# Substitutions in a minibinder against 2-iminobutanoate/2-iminopropanoate deaminase

The target is a bacterial 2-iminobutanoate/2-iminopropanoate deaminase.

Target sequence: MELKELVSEEASPALGPYCHGRKYGNMIITSGQIPLTKDGEYVYEVKAATTLVLNNLLSIVKAGGGCKESVARVDVFINSLDDFAAINEAYAEFFGGHKPARVCVQVEALPSDVPLEASMIAFADD

Starting binder sequence: GKKRIKLEEWVNIKINGKSRLYLIVTVIDYDEDTNTVDKYMTFFYIEDGALKIFFEGSVEIDLS

Computed backbone of the complex, before any changes:
Amino acid sequence: MELKELVSEEASPALGPYCHGRKYGNMIITSGQIPLTKDGEYVYEVKAATTLVLNNLLSIVKAGGGCKESVARVDVFINSLDDFAAINEAYAEFFGGHKPARVCVQVEALPSDVPLEASMIAFADD
Amino acid sequence: GKKRIKLEEWVNIKINGKSRLYLIVTVIDYDEDTNTVDKYMTFFYIEDGALKIFFEGSVEIDLS
Repeated sequence: MELKELVSEEASPALGPYCHGRKYGNMIITSGQIPLTKDGEYVYEVKAATTLVLNNLLSIVKAGGGCKESVARVDVFINSLDDFAAINEAYAEFFGGHKPARVCVQVEALPSDVPLEASMIAFADD
Repeated sequence: GKKRIKLEEWVNIKINGKSRLYLIVTVIDYDEDTNTVDKYMTFFYIEDGALKIFFEGSVEIDLS
């Protein structure tokens, strides 16, 4: 079986940032998402921020033809380990019975000092 | 300094309408001095009692 290496530099020139994700064959790769509302407001309350990031990521996955259960991996970068328990609680509530592979790393800085940034790898489920 | 995290996780993933068990190996190298991440990933599936690579790749992320 041949595994195809997929490269896409095409990004949406839409009103906001570039395309929030790319699709390579059946694979959906999101860019990093921070807790920014559609109105351009940052959310700093940790559980709400986590839920917002995960919802933003899932909307990108769904646009690529995936679903929550097709999410294979979630990478989470956090501002402070003091937030870890709250992030985990919101994360577990979001995914319910589905358990993607996950890594969570505390980093030195995130844009606008947001509590987290995350990305997903998922697949089209049809 | 530098920090490495390695995880090996079994995940049920729905692909093309079919849910299958995959092994996902993740390596994160975080460089505190540059606030950058190198992440490596390998996705395996099981075929005839053996692990086969479904996907592998890497990416560098600047978090600043």

All structures and outcomes described here are computed predictions, not laboratory measurements.

Trial 1. After L63F, in its C-terminal loop, the binder is predicted to bind about as before. Neither version can be placed reliably on the target, so the larger hydrophobic side chain cannot be judged by its contacts. The starting design remains the template, the best design so far and the basis for the next substitution.

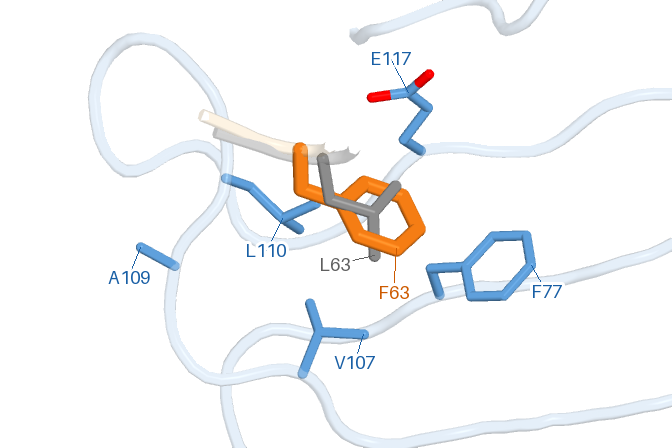
Binder substitution L63F with target F77, V107, A109, L110 and E117, showing the old side chain in gray, the new one in orange and target residues in blue. These views use one predicted model apiece and draw its polar contacts as dashes; some don't hold up in repeat predictions, and the text doesn't count them.

Trial 2. The E9I variant's predicted affinity sinks below the template's. A branched hydrocarbon replaces a carboxylate on strand 1, but the binding mode is uncertain both before and after, and contacts offer no explanation. E9 is kept.

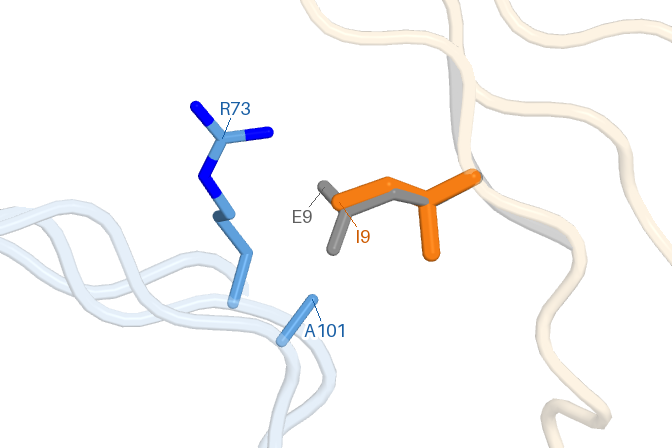
E9I with target R73 and A101, the old binder superimposed on the new pose.

Trial 3. Introduced into strand 3 of the template, F43E is predicted to impair binding. Exchanging an aromatic ring for a charge may remove useful nonpolar surface, although there is no dependable model of either complex to confirm this. F43 stays.

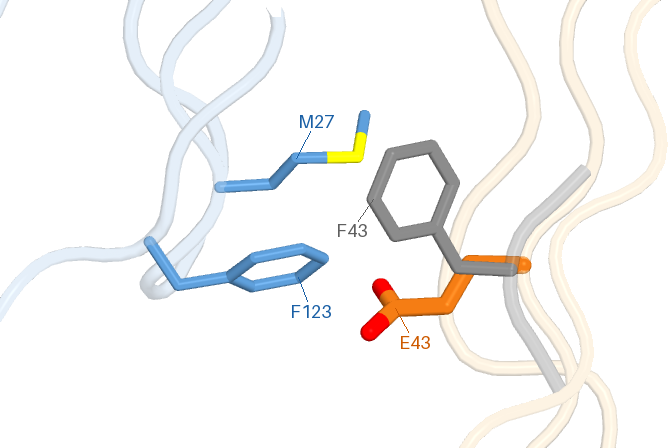
F43E with target M27 and F123, the old binder superimposed on the new pose.

Trial 4. The V11A substitution, on strand 1, is expected to hurt binding. Alanine offers less surface for packing than valine, but the binder's placement is again unresolved, so no particular contact can be blamed. The template is unchanged.

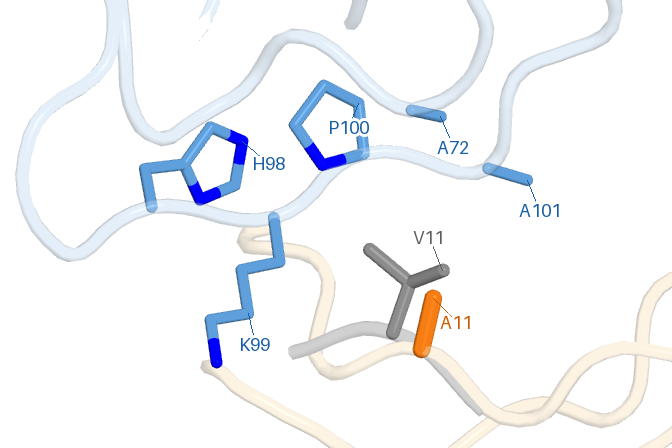
V11A with target A72, H98, K99, P100 and A101.

Trial 5. After L7S, also on strand 1, the binder is predicted to bind tighter. It now takes up a well-defined position on the target, in which S7 only grazes target V103. So light a contact hardly explains the gain. One possibility is that the bulkier leucine obstructs this arrangement, whereas a small polar side chain permits it. The L7S variant becomes the template.

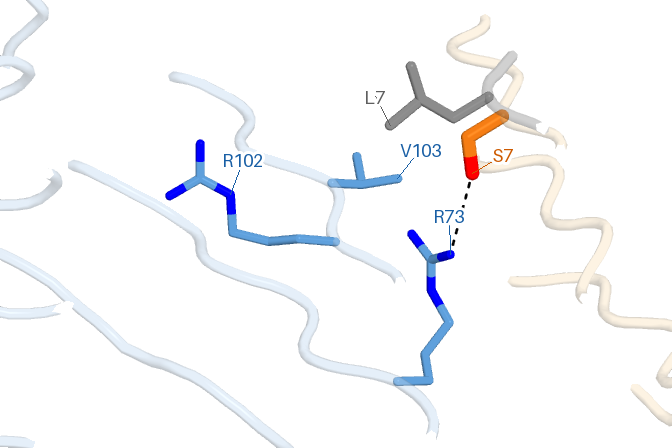
L7S with target R73, R102 and V103.

Trial 6. The K39P variant's computed affinity falls below the template's. On strand 3, K39 lies against target D75, forms a salt bridge with it and hydrogen-bonds to target S119. Proline does none of this and merely brushes target R73. Elsewhere, binder V59 gains contact with target I29, while binder F43 leaves target I121. The lost polar interactions are a plausible cause, and proline, which lacks a backbone NH, may also distort the strand. K39 is retained.

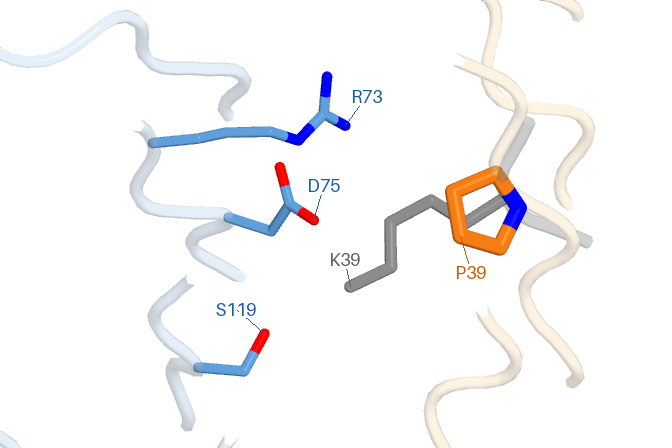
K39P with target R73, D75 and S119.

Trial 7. Swapped into the template, F43L weakens predicted binding. The phenylalanine ring spans a hydrophobic patch formed by target A72, I121 and F123, of which leucine reaches only F123. New backbone hydrogen bonds join binder N16 and G17 to target A124 and D125, respectively, and binder S64 to target E117. These apparently fail to offset the poorer coverage of the patch, and F43 is kept.

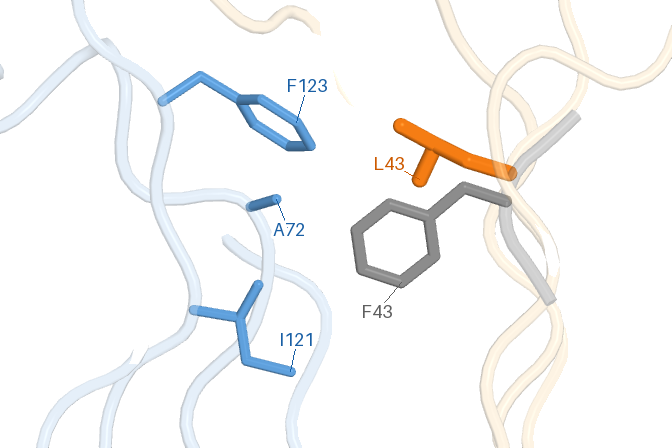
F43L with target A72, I121 and F123.

Trial 8. The V11Y substitution is predicted to hurt binding severely. Valine rests on target P100 and A101, whereas with tyrosine the binder no longer has a reliable placement. The site seems too confined for a large aromatic side chain. V11 stays.

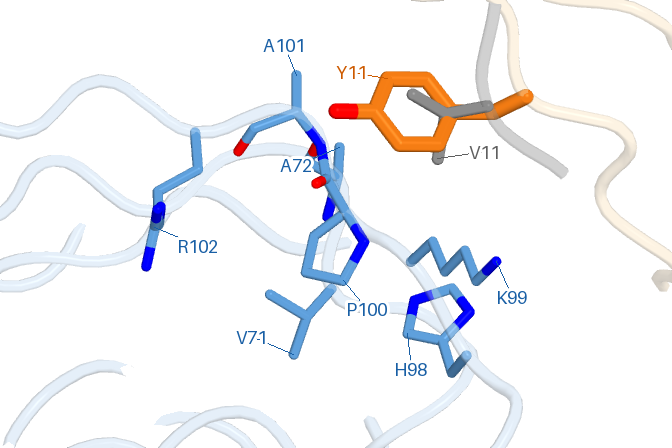
V11Y with target residues including A72, P100 and A101, the variant superimposed on the earlier design's pose.

Trial 9. After S64H, at its C-terminus, the binder is expected to bind more loosely. Serine makes only glancing contact with target P111, and histidine finds no consistent partner. This small difference does not account for the outcome. The substitution is dropped.

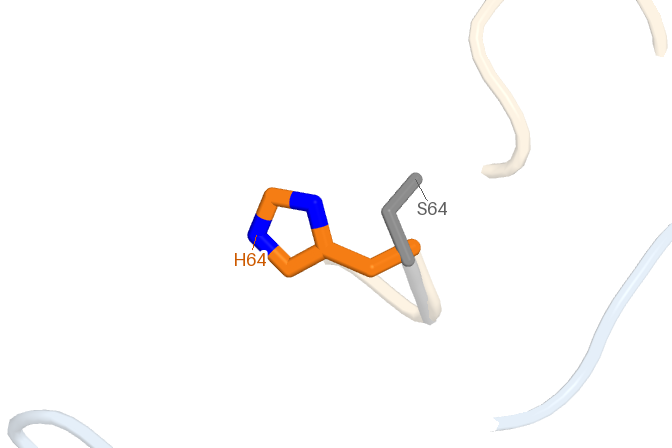
S64H, with no target residue near enough to be drawn.

Trial 10. The L63V variant's modelled affinity sinks far below the template's. From the terminal loop, L63 nestles against target F77, V107 and L110, but with valine the whole binding mode becomes uncertain. Valine is also nonpolar, yet shorter and branched nearer the backbone, which suggests that this hydrophobic cluster requires reach. L63 is retained.

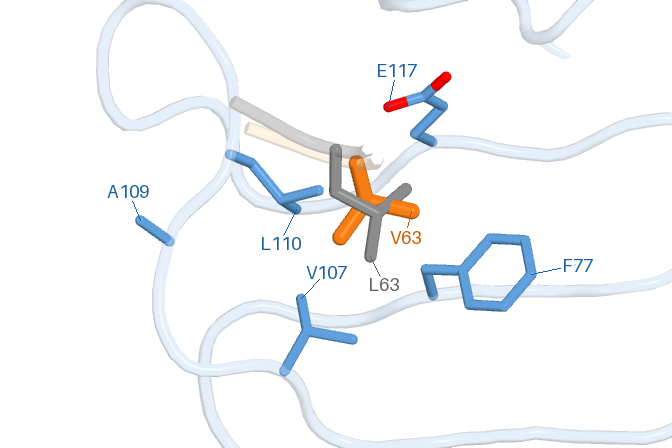
L63V with target F77, V107, A109, L110 and E117.

Trial 11. Placed in strand 4 of the template, F54Q boosts predicted binding. F54 lies against target F123, while glutamine sits only lightly against target N26 and F123. Binder I15 shifts from target F123 to target G66, C67 and S70, and packing is lost between binder K14 and target E69 and between binder F43 and target A72. Since glutamine itself makes little contact, the benefit may come from letting the end of strand 1 settle differently. The template is now L7S+F54Q.

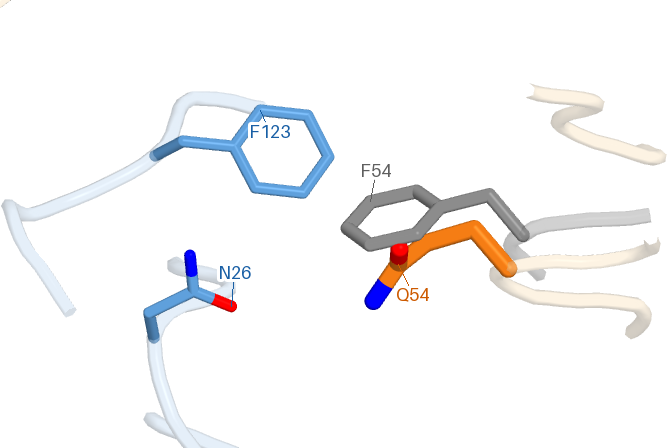
F54Q with target N26 and F123.

Trial 12. The E9A substitution is expected to hurt binding. Both side chains contact target A101, but alanine cannot make glutamate's hydrogen bond to the backbone of target R102. Binder I15 also loses target G66 and C67, while binder F43 regains target A72. Nonpolar contact alone appears to be a poor replacement for the glutamate, which is kept.

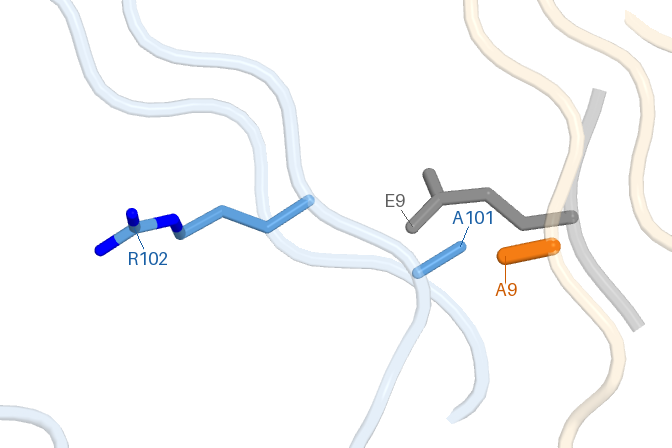
E9A with target A101 and R102.

Trial 13. After V11F, the binder is predicted to bind much more loosely. In this template valine fits against target A72, P100 and A101. Phenylalanine keeps only A72, and the binder shifts on the target. Binder I5 moves from target V105 to V103, and binder I13 loses target A72. Binder E9 trades its hydrogen bond to target R102 for a salt bridge with target R73, which also hydrogen-bonds to binder S7. As with tyrosine, the ring seems too large for strand 1 to stay seated. V11 remains.

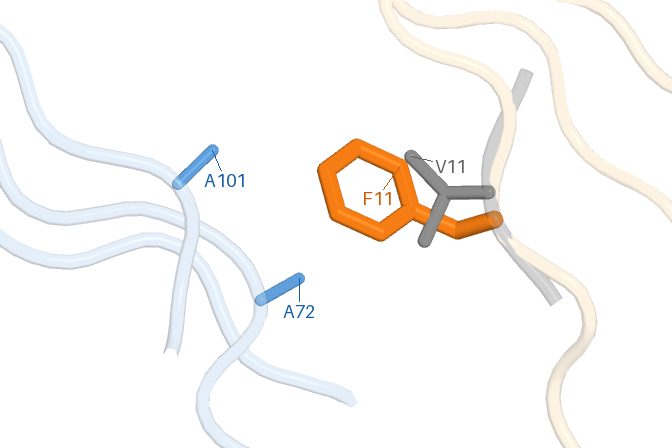
V11F with target A72 and A101, the old binder superimposed on the new pose.

Trial 14. The N35D variant's predicted affinity drops far below the template's. N35, on strand 3, hydrogen-bonds to the backbone of target E108 and A109. Aspartate keeps a bond to E108 but simply rests against A109. The rearrangement of trial 11 is also reversed, with binder I15 leaving target G66, C67 and S70 for F123. Loss of the amide's hydrogen-bond donor and a new negative charge near target E108 could both contribute. N35 is kept.

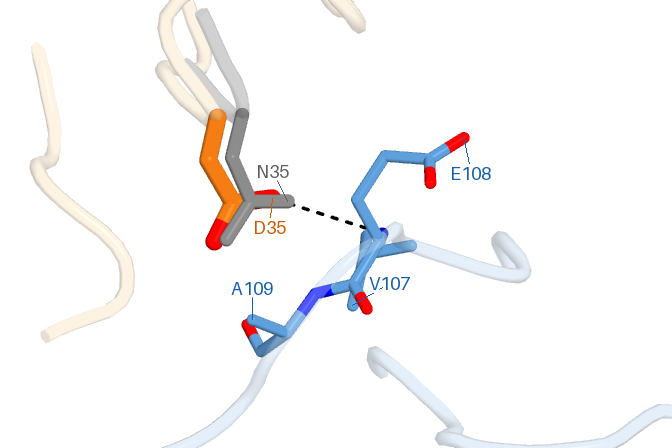
N35D with target V107, E108 and A109.

Trial 15. Swapped into the template, F43Y is predicted to impair binding. Tyrosine preserves the contacts with target I121 and F123 and adds target M27, while binder I28 loses target V105. The local contacts do not clearly explain the decline, though a hydroxyl may be costly to bury in this nonpolar patch. The template stands.

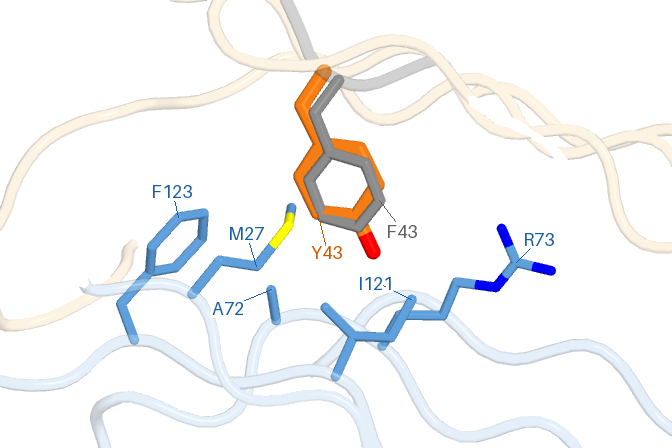
F43Y with target M27, A72, R73, I121 and F123.

Trial 16. The I24D substitution, on strand 2, is expected to help binding. Isoleucine makes nonpolar contact with target A72 and A101, whereas aspartate forms a salt bridge with target R73. Binder S7 gains a hydrogen bond to that arginine as binder T26 loses one, and binder F43 picks up target M27 and A72. Binder E9 loses its bond to target R102, and binder V11 its contact with target P100. Giving the arginine a complementary charge plausibly outweighs these losses. I24D is carried into the template.

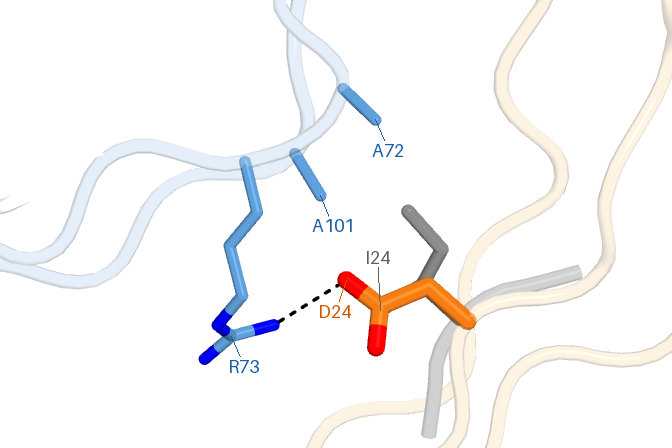
I24D with target A72, R73 and A101.

Trial 17. After E9I, this time on the L7S+F54Q+I24D template, the binder is predicted to bind more loosely. Either residue contacts target A101. Binder D24 gains packing against target R73, and binder I15 loses target G66. Glutamate has no hydrogen bond to target R102 to lose here, so the contacts explain little. Together with trials 2 and 12, the result suggests a preference for a polar or acidic residue, perhaps because target arginines lie nearby. E9 is retained.

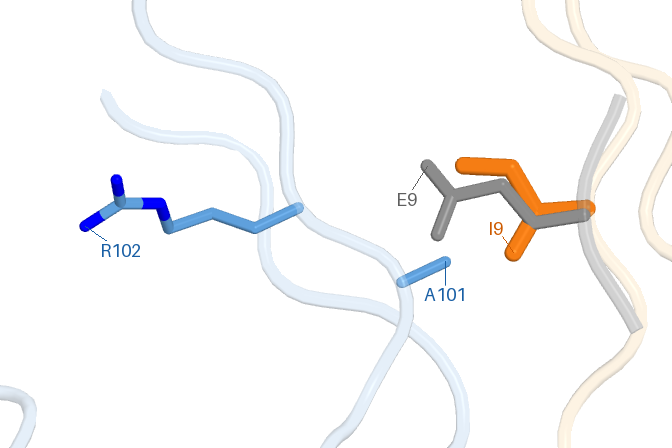
E9I with target A101 and R102.

The best design overall is L7S+F54Q+I24D, which has a confidently modelled interface and is predicted to bind far better than the starting design.

Final binder sequence: GKKRIKSEEWVNIKINGKSRLYLDVTVIDYDEDTNTVDKYMTFFYIEDGALKIQFEGSVEIDLS

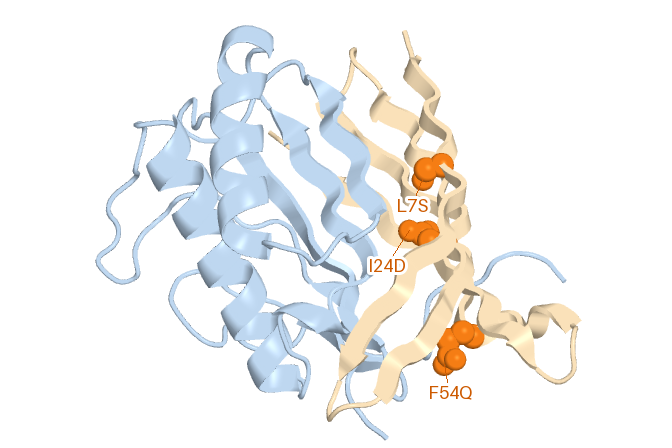
The final complex, with the target in pale blue, the binder in pale orange and the side chains introduced by L7S+F54Q+I24D as orange spheres.

Against this target, the predictions favor closely fitted hydrophobic side chains at three binder positions. Valine suits position 11, beside target A101, where alanine does worse and aromatic rings far worse. Phenylalanine at 43 covers target M27, A72, I121 and F123 and outperforms leucine, tyrosine and glutamate. Leucine at 63 reaches target F77, V107 and L110, and shortening it to valine is strongly disfavored.

The predictions also favor complementary polar groups: aspartate at 24 and serine at 7 for target R73, lysine at 39 for target D75 and S119, and asparagine at 35 for the target backbone at A109. They prefer glutamate to alanine or isoleucine at 9, and argue against proline at 39, histidine at 64 and especially aspartate at 35. Hydrophobic bulk appears useful only where it fits, since polar residues at 7, 24 and 54 each give better predicted binding than the nonpolar residues they replace.